An aspartate on a loop of the target, a CoA-binding domain-containing protein, sets a negative charge right beside a proline, at a site where nonpolar patches mix with charged side chains. The binder facing it is a nanobody. The structures and the effects on binding described here are all computed, and none has been measured.

Target sequence: MADDIEWILNNSRKIAVVGISDKPDRDSYRVAKYLSDNGYEIIPVNPMIQEWNGKKAYPDILSIPESIDVVDVFRKPDAVPEIVNQAISKRVKAIWLQEGIEHPDSEKRAMANGLRVVSNRCMMKEHRKLHRK

Starting nanobody: QVQLVESGGGLVQAGGTLKLSCAASGSIGRILYMAWYRQAPGKQRELVASIFENGNTAYADSVKGRFTISKDNAENTLYLRMNSLKPEDTAVYYCKAIFIESDDFDAYWGQGTQVTVSS

Predicted starting complex, target first:
């Protein structure tokens, strides 16, 4: 997992943020904004919003018409199995489950299909650690 | 619980027309999004056409001008009219719906209906 954290942060450009909020005081907004400000391309995924920060939002991973490097998950654990199914189908490089989000069986299945997996970690906090912020 | 039941699949000659239906039933909340996806053998499942609550639609480039998505809000039924069918359209077609559940959302899939287009 530690090696995957550094690899993902250094080798990714397009991040699909699943469960992203358009409310600035929510963690999913703050993390996505941080990543955007640090050079990552955010692809917003949430069927309840039409756009995020001027970018078209998609209702799910399968509806995204371009390649995805990382699926960054801000959803309840019960949603993780289906998100992993879509991530595998989309042939993403990695799946990242944010703080408080774990689903061991789905994490194992993602790894068995060649995906790098990080769970119960904040992508923003780990990026800061790597860059000594 | 929500159930999605597809119907209208079958065998059709190239150039033909077929109409798919997807009826949603059960503990139906507010529907945000309904769509048709398809999966051919050995291929990944792909979006074919979608329709949002506000009526906005989207189509895959490969079906634009040939397929039309629509829905009947009173009957919670999604339709896909497929004209000018090609052998490349052969696939299992899946209905998907996304519903609001309290302060979150849940997605449901149908079991799929086979469409086979012969040359």
């Amino acid at each position: 997992m530690a090696d995957d954290i550094e690899w993902i942060l250094n080798n990714s450009r397009k991040i699909a943020v699943v469960g992203i909020s358009d409310k600035p005081d929510r963690d999913s907004y703050r993390v996505a904004k941080y990543l955007s400000d640090n050079g990552y391309e955010i692809i917003p995924v949430n069927p309840m919003i039409q756009e995020w920060n001027g970018k078209k939002a998609y209702p799910d991973i399968l509806s995204i018409p371009e390649s995805i490097d990382v699926v960054d998950v801000f959803r309840k654990p019960d949603a993780v199995p289906e998100i992993v199914n879509q991530a595998i189908s989309k042939r993403v490089k990695a799946i990242w489950l944010q703080e408080g989000i774990e689903h061991p069986d789905s994490e194992k299945r993602a790894m068995a299909n060649g995906l790098r997996v990080v769970s119960n970690r904040c992508m923003m906090k780990e990026h800061r650690k790597l860059h000594r912020k | 619980q929500v159930q999605l039941v597809e119907s209208g699949g079958g065998l059709v000659q190239a150039g033909g027309t077929l109409k798919l239906s997807c009826a949603a039933s059960g503990s139906i909340g507010r529907i945000l999004y309904m769509a048709w996806y398809r999966q051919a053998p050995g291929k990944q499942r792909e979006l074919v056409a979608s329709i949002f609550e506000n009526g906005n639609t989207a189509y895959a480039d490969s079906v634009k001008g040939r397929f039309t998505i629509s829905k009947d809000n009173a009957e919670n039924t999604l339709y896909l009219r497929m004209n000018s069918l090609k052998p490349e359209d052969t696939a299992v077609y899946y209905c998907k719906a996304i519903f609001i559940e309290s302060d979150d959302f849940d997605a449901y899939w149908g079991q799929g209906t086979q469409v086979t287009v012969s040359s």

Residues are numbered sequentially along each chain, without an antibody numbering scheme. In the starting model, that aspartate, target D60, forms a salt bridge with binder K96 and a hydrogen bond with binder Y37. Binder Y33 and F52 rest against target P59, while binder L32, I98 and F105 gather around target P47. Binder D104 and D106 pair with target R75 and K76, respectively. Every substitution below is made in the binder.

## Round 1: Two aromatics and an asparagine

What happens with Y33->W, N56->A and F105->Y together? The variant ranks about level with the starting design, which is retained. In CDR1, W33 keeps the tyrosine's contact with target P59 and also reaches D60. In CDR3, Y105 lies against target P47, M48 and R75 as phenylalanine does, with the same backbone hydrogen bond to R75. Position 56 has no lasting contact either way, and binder W109 loses touch with target L62.

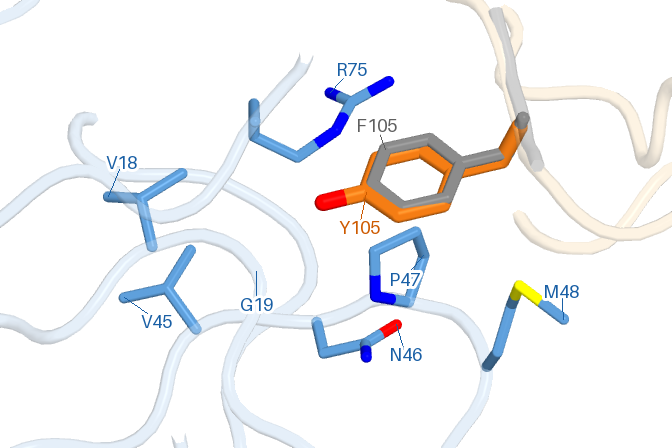
F105->Y near target P47, M48 and R75, with the old side chain gray, the new one orange and target residues blue. The close-ups each come from a single predicted structure, whose polar contacts are dashed; the description keeps to bonds found in a majority of the models.

## Round 2: Positions 54 and 105

How does the design respond to N54->D with F105->L? Predicted affinity decreases sharply, and the nanobody cannot be placed reliably. N54, in CDR2, only grazes target Q50, whereas F105 spans target P47, M48 and R75. Leucine may be too small to replace the ring, though the new charge at 54 could also contribute.

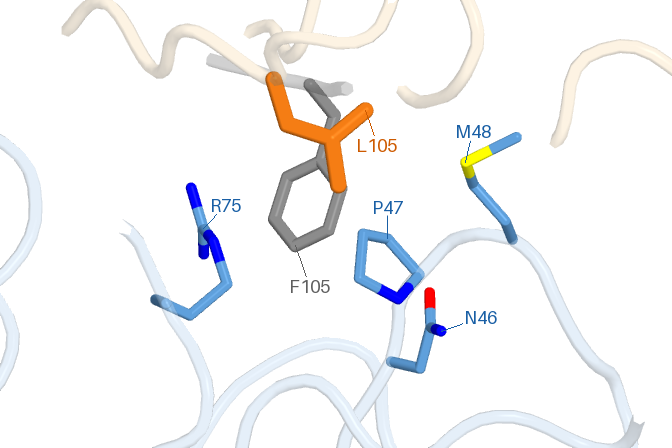
F105->L beside target N46, P47, M48 and R75.

## Round 3: A pair of tryptophans and a glycine

What do L32->W, Y33->W and D106->G do? They rank far lower, with no dependable binding arrangement. Two bulky rings may crowd the place where CDR1 meets target P47, M48 and P59, and glycine cannot form D106's salt bridge with target K76. These effects cannot be separated here.

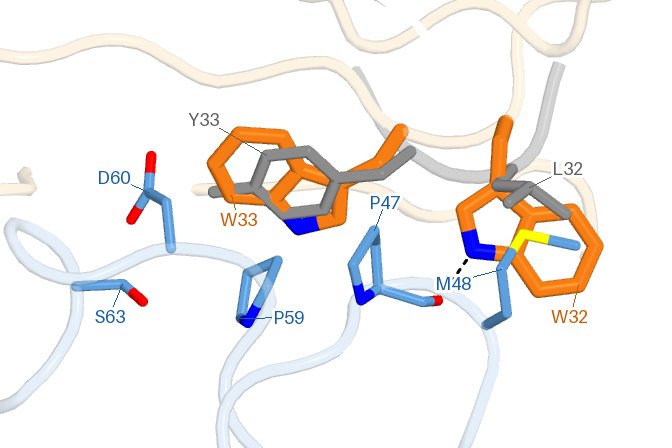
L32->W and Y33->W with target P47, M48, P59, D60 and S63.

## Round 4: Positions 33, 34 and 106

And if Y33->W comes with M34->N and D106->L? Predicted affinity falls steeply, and the binder's position is uncertain. The ring facing target P59 grows, and the charge paired with target K76 disappears. M34 has no stable target contact, but this position usually points into a nanobody's core, which a polar asparagine might unsettle.

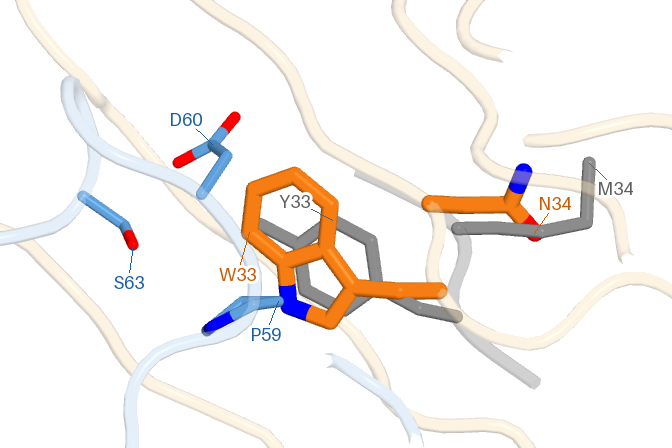
Y33->W and M34->N near target P59, D60 and S63.

## Round 5: Moving a charge along CDR3

What comes of D104->S with F105->D? The pair ranks much lower and yields no trustworthy model of the complex. Serine gives up the salt bridge to target R75, and aspartate replaces the ring lying against target P47 and M48. A charge is probably a poor fit for that nonpolar surface, even with an arginine nearby.

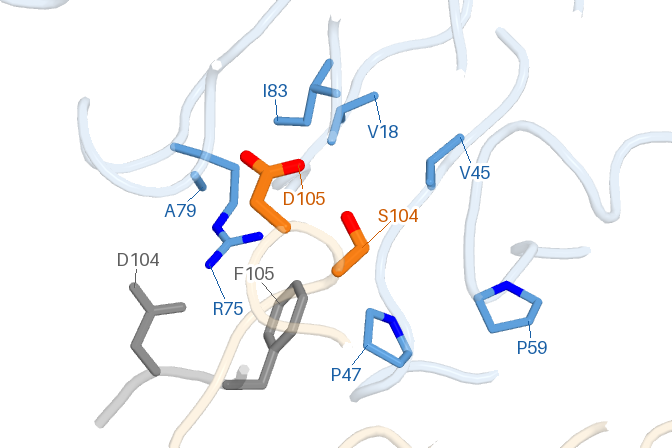
F105->D and D104->S, laid onto the earlier design's pose, near target P47, P59 and R75.

## Round 6: Two arginines and a threonine

How do Y33->R, K96->R and D106->T fare? The decrease in predicted affinity is large. R33 still touches target P59, and R96 extends the lysine's salt bridge with target D60 to include E82. However, T106 lets go of target K76, binder F52 leaves P59, and binder F105 loses its backbone hydrogen bond to target R75. The added charge pairing apparently cannot offset the disruption.

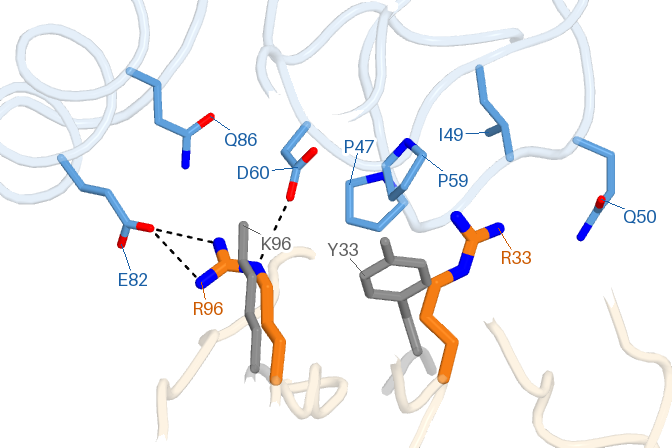
Y33->R and K96->R with target P59, D60, E82 and Q86.

## Round 7: Position 107

What does A107->D do alone? It ranks lower. The CDR3 alanine has no persistent contact, while aspartate touches target E82 and forms a hydrogen bond with Q86. It also brings its negative charge close to target D60 and E82, and in this design the repulsion likely outweighs the new bond.

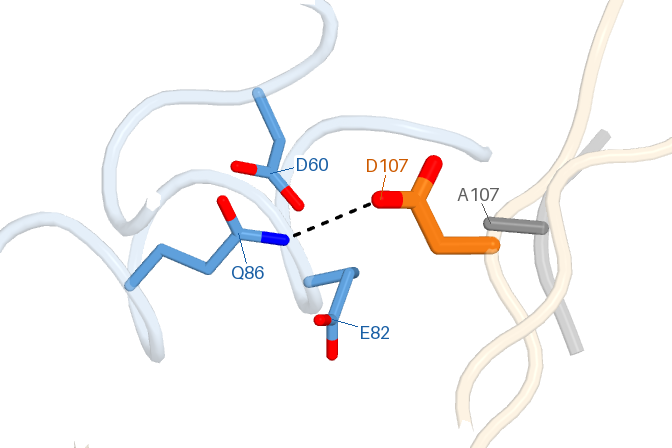
A107->D facing target D60, E82 and Q86.

## Round 8: Position 33

What is the effect of Y33->W by itself? Predicted affinity decreases greatly. Tryptophan touches target P59 just as tyrosine does, but neighboring binder L32 loses target M48. The larger ring may shift CDR1. Since round 1 carries the same substitution with no clear penalty, its cost seems to depend on the accompanying changes.

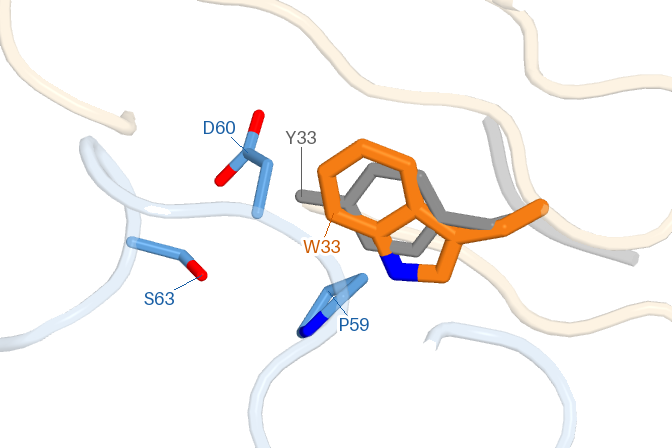
Y33->W beside target P59, D60 and S63.

## Round 9: Positions 52, 54 and 105

Where do F52->Q, N54->A and F105->L leave the design? It ranks far lower, without a reliable placement on the target. The aromatic rings against target P59 and against P47, M48 and R75 both go, along with the asparagine that brushes target Q50. Lost nonpolar contact is a plausible cause, though no single substitution can be blamed.

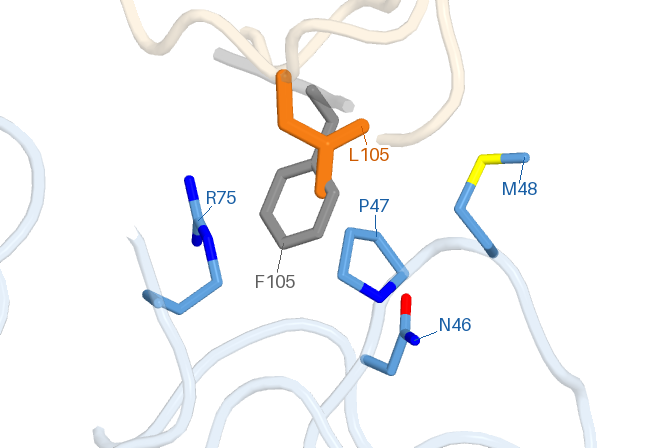
F105->L near target N46, P47, M48 and R75.

## Round 10: Positions 32, 98 and 104

What follows from L32->K, I98->V and D104->A? Predicted affinity drops a long way, and the model settles on no clear binding mode. Lysine puts a charge where leucine meets target P47 and M48, valine shortens another side chain touching P47, and alanine cannot pair with target R75. Any of these could contribute.

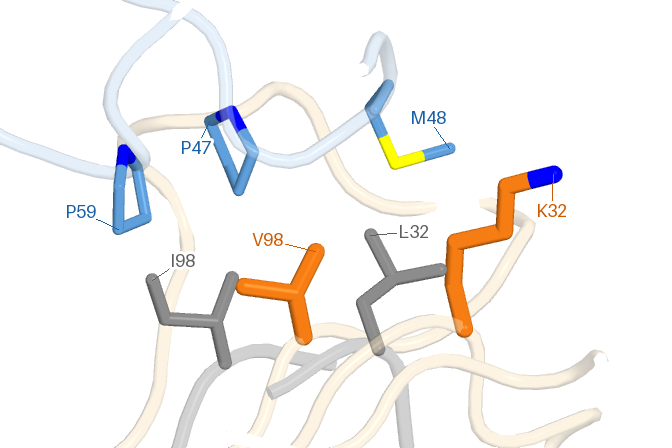
L32->K and I98->V with target P47, M48 and P59.

## Round 11: Neighbors in CDR3

How does D106->A combine with A107->N? The ranking is essentially unchanged, and the starting design remains the best design so far. The salt bridge to target K76 goes, as does binder F105's backbone bond to R75, while neutral N107 makes a new contact with target E82. In the framework, binder G42 gains a backbone hydrogen bond to target R91, and binder Q44 moves its hydrogen bond from target S89 to K90. D106's salt bridge thus appears dispensable in this setting.

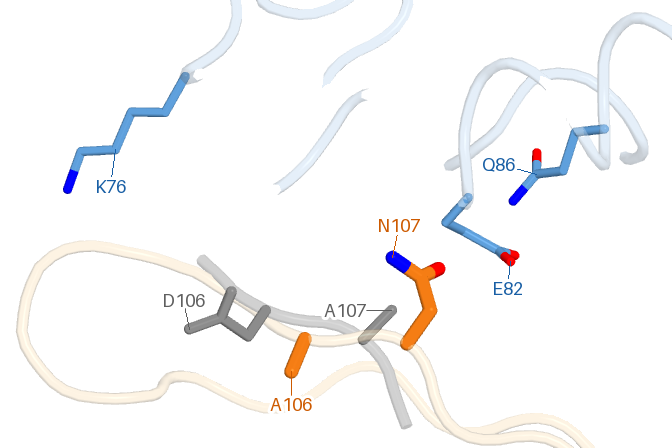
A107->N and D106->A near target K76, E82 and Q86.

## Round 12: Position 52

What changes with F52->W alone? Predicted affinity increases, making this the best design so far. Phenylalanine in CDR2 touches only target P59, whereas tryptophan reaches both P59 and P47. Proline rings sit well against aromatic faces, so the broader ring probably explains the gain. Binder Y37 also settles against target D60 and binder Q44 against target K90, although binder F105 loses its backbone hydrogen bond to target R75.

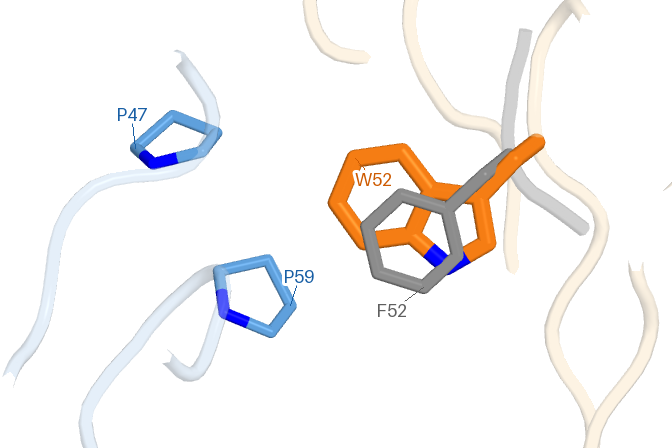
F52->W with target P47 and P59.

## Round 13: Positions 32, 100 and 104

With W52 in place, what do L32->E, I100->V and D104->Y bring? The variant ranks much lower, and its placement is unreliable. D104, which by now pairs with both target R75 and K76, loses its charge, while glutamate introduces one beside nonpolar target P47 and M48. Either change looks more disruptive than trimming I100, which only skims M48.

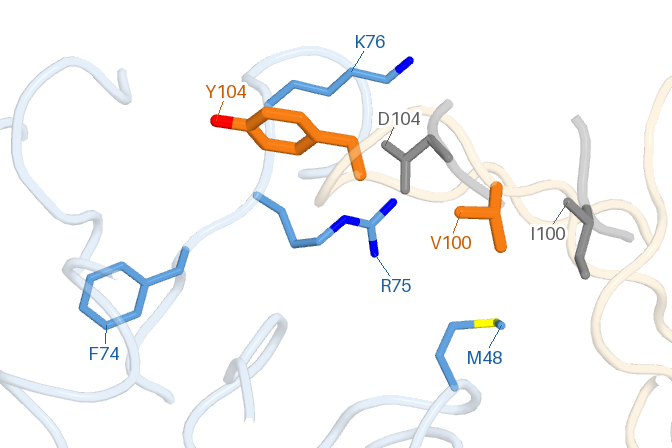
D104->Y and I100->V near target M48, F74, R75 and K76.

## Round 14: Positions 33, 100 and 105

How do Y33->W, I100->A and F105->Y compare with the W52 design? Predicted affinity holds about steady, and they are not carried forward. W33 adds target D60 to its P59 contact, and A100 gives up a faint touch on target M48. Y105 keeps the ring's contacts, restores the backbone bond to target R75 and adds further hydrogen bonding to it. Binder I98 gains target P59 and binder W109 lies against E82, but framework residues Y37, Q44 and R45 lose some contact, perhaps cancelling the gains.

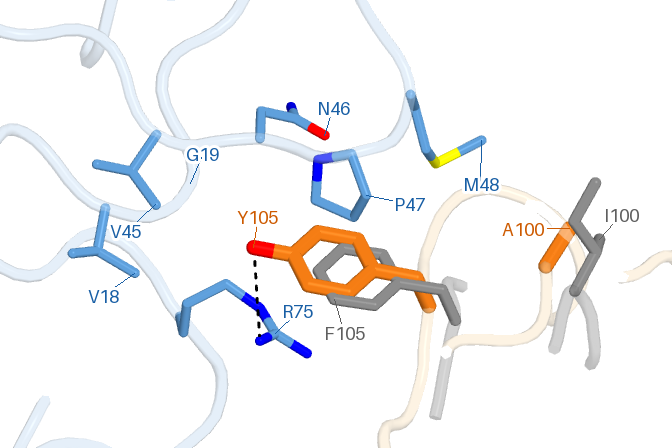
F105->Y and I100->A around target P47, M48 and R75.

## Round 15: Positions 58 and 105

What does A58->E with F105->Y do to the W52 design? It ranks higher, and both substitutions join the best design so far. Where the CDR2 alanine has no regular contact, E58 forms a salt bridge with target K56. Y105 preserves the contacts with target P47, M48 and R75 and again adds hydrogen bonding to R75. Both changes suit the local chemistry, but neither is tested alone, so the credit cannot be divided.

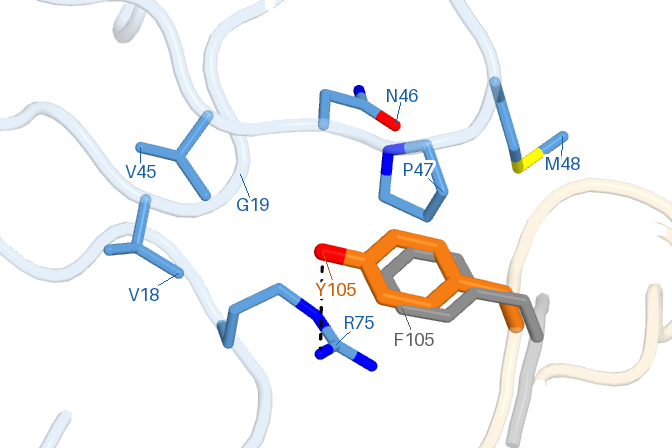
F105->Y among target G19, N46, P47, M48 and R75.

## Round 16: Positions 56, 99 and 107

What results from adding N56->R, F99->L and A107->D? Predicted affinity increases, and all three are kept. Positions 56 and 99 have no sustained target contact before or after. D107 touches target E82 and bonds to Q86, and its charge remains close to E82, though unlike in round 7 it is not close to D60. Binder G42 and Q44 gain contacts with target R91, and binder I98 reaches target P59. A small shift in seating may ease the repulsion, but the contacts do not establish which substitution helps.

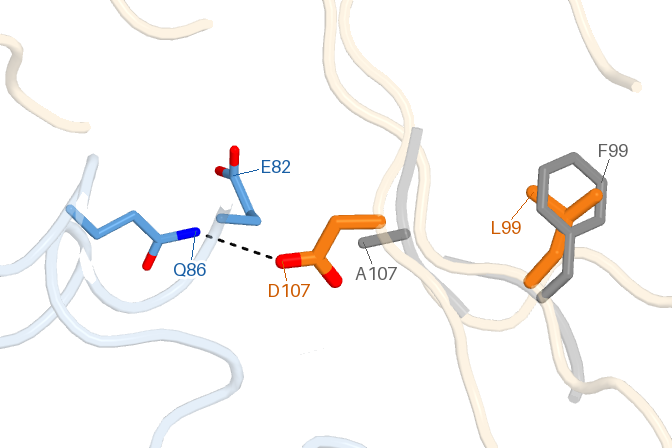
A107->D and F99->L, with target E82 and Q86.

## What the target asks of a binder

The round 16 design is the best overall. It ranks far higher than the start, has a confidently predicted interface, and carries F52->W, N56->R, A58->E, F99->L, F105->Y and A107->D.

Final nanobody: QVQLVESGGGLVQAGGTLKLSCAASGSIGRILYMAWYRQAPGKQRELVASIWENGRTEYADSVKGRFTISKDNAENTLYLRMNSLKPEDTAVYYCKAILIESDDYDDYWGQGTQVTVSS

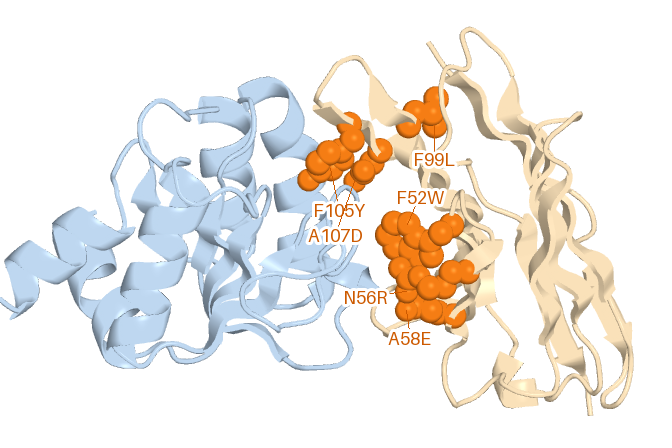
The whole final complex, with the target pale blue, the binder pale orange and side chains that differ from the start as orange spheres.

The predictions favor nonpolar cover for target P47, M48 and P59, supplied by binder L32, Y33, W52, I98 and an aromatic ring at 105. Tryptophan at 52 is the only improvement shown in isolation. At 105, tyrosine offers both a ring and hydrogen bonding to target R75.

Around this patch, the favored designs match charges: binder K96 with target D60, binder D104 with target R75 and K76, and binder E58 with target K56. Binder D106 also pairs with K76 but can be lost in at least one combination. The framework contributes too, with binder Y37, R45, L47 and W109 meeting target D60, L62, S63 and E82, and binder G42 and Q44 reaching target K90 and R91.

The predictions argue against charge or extra bulk at 32, losing the ring at 105 and losing the acid at 104, although each is tested only alongside other substitutions. Tryptophan at 33 is costly alone and never part of an improvement. Aspartate at 107 depends on its setting, and is best kept from approaching target D60 as well as E82.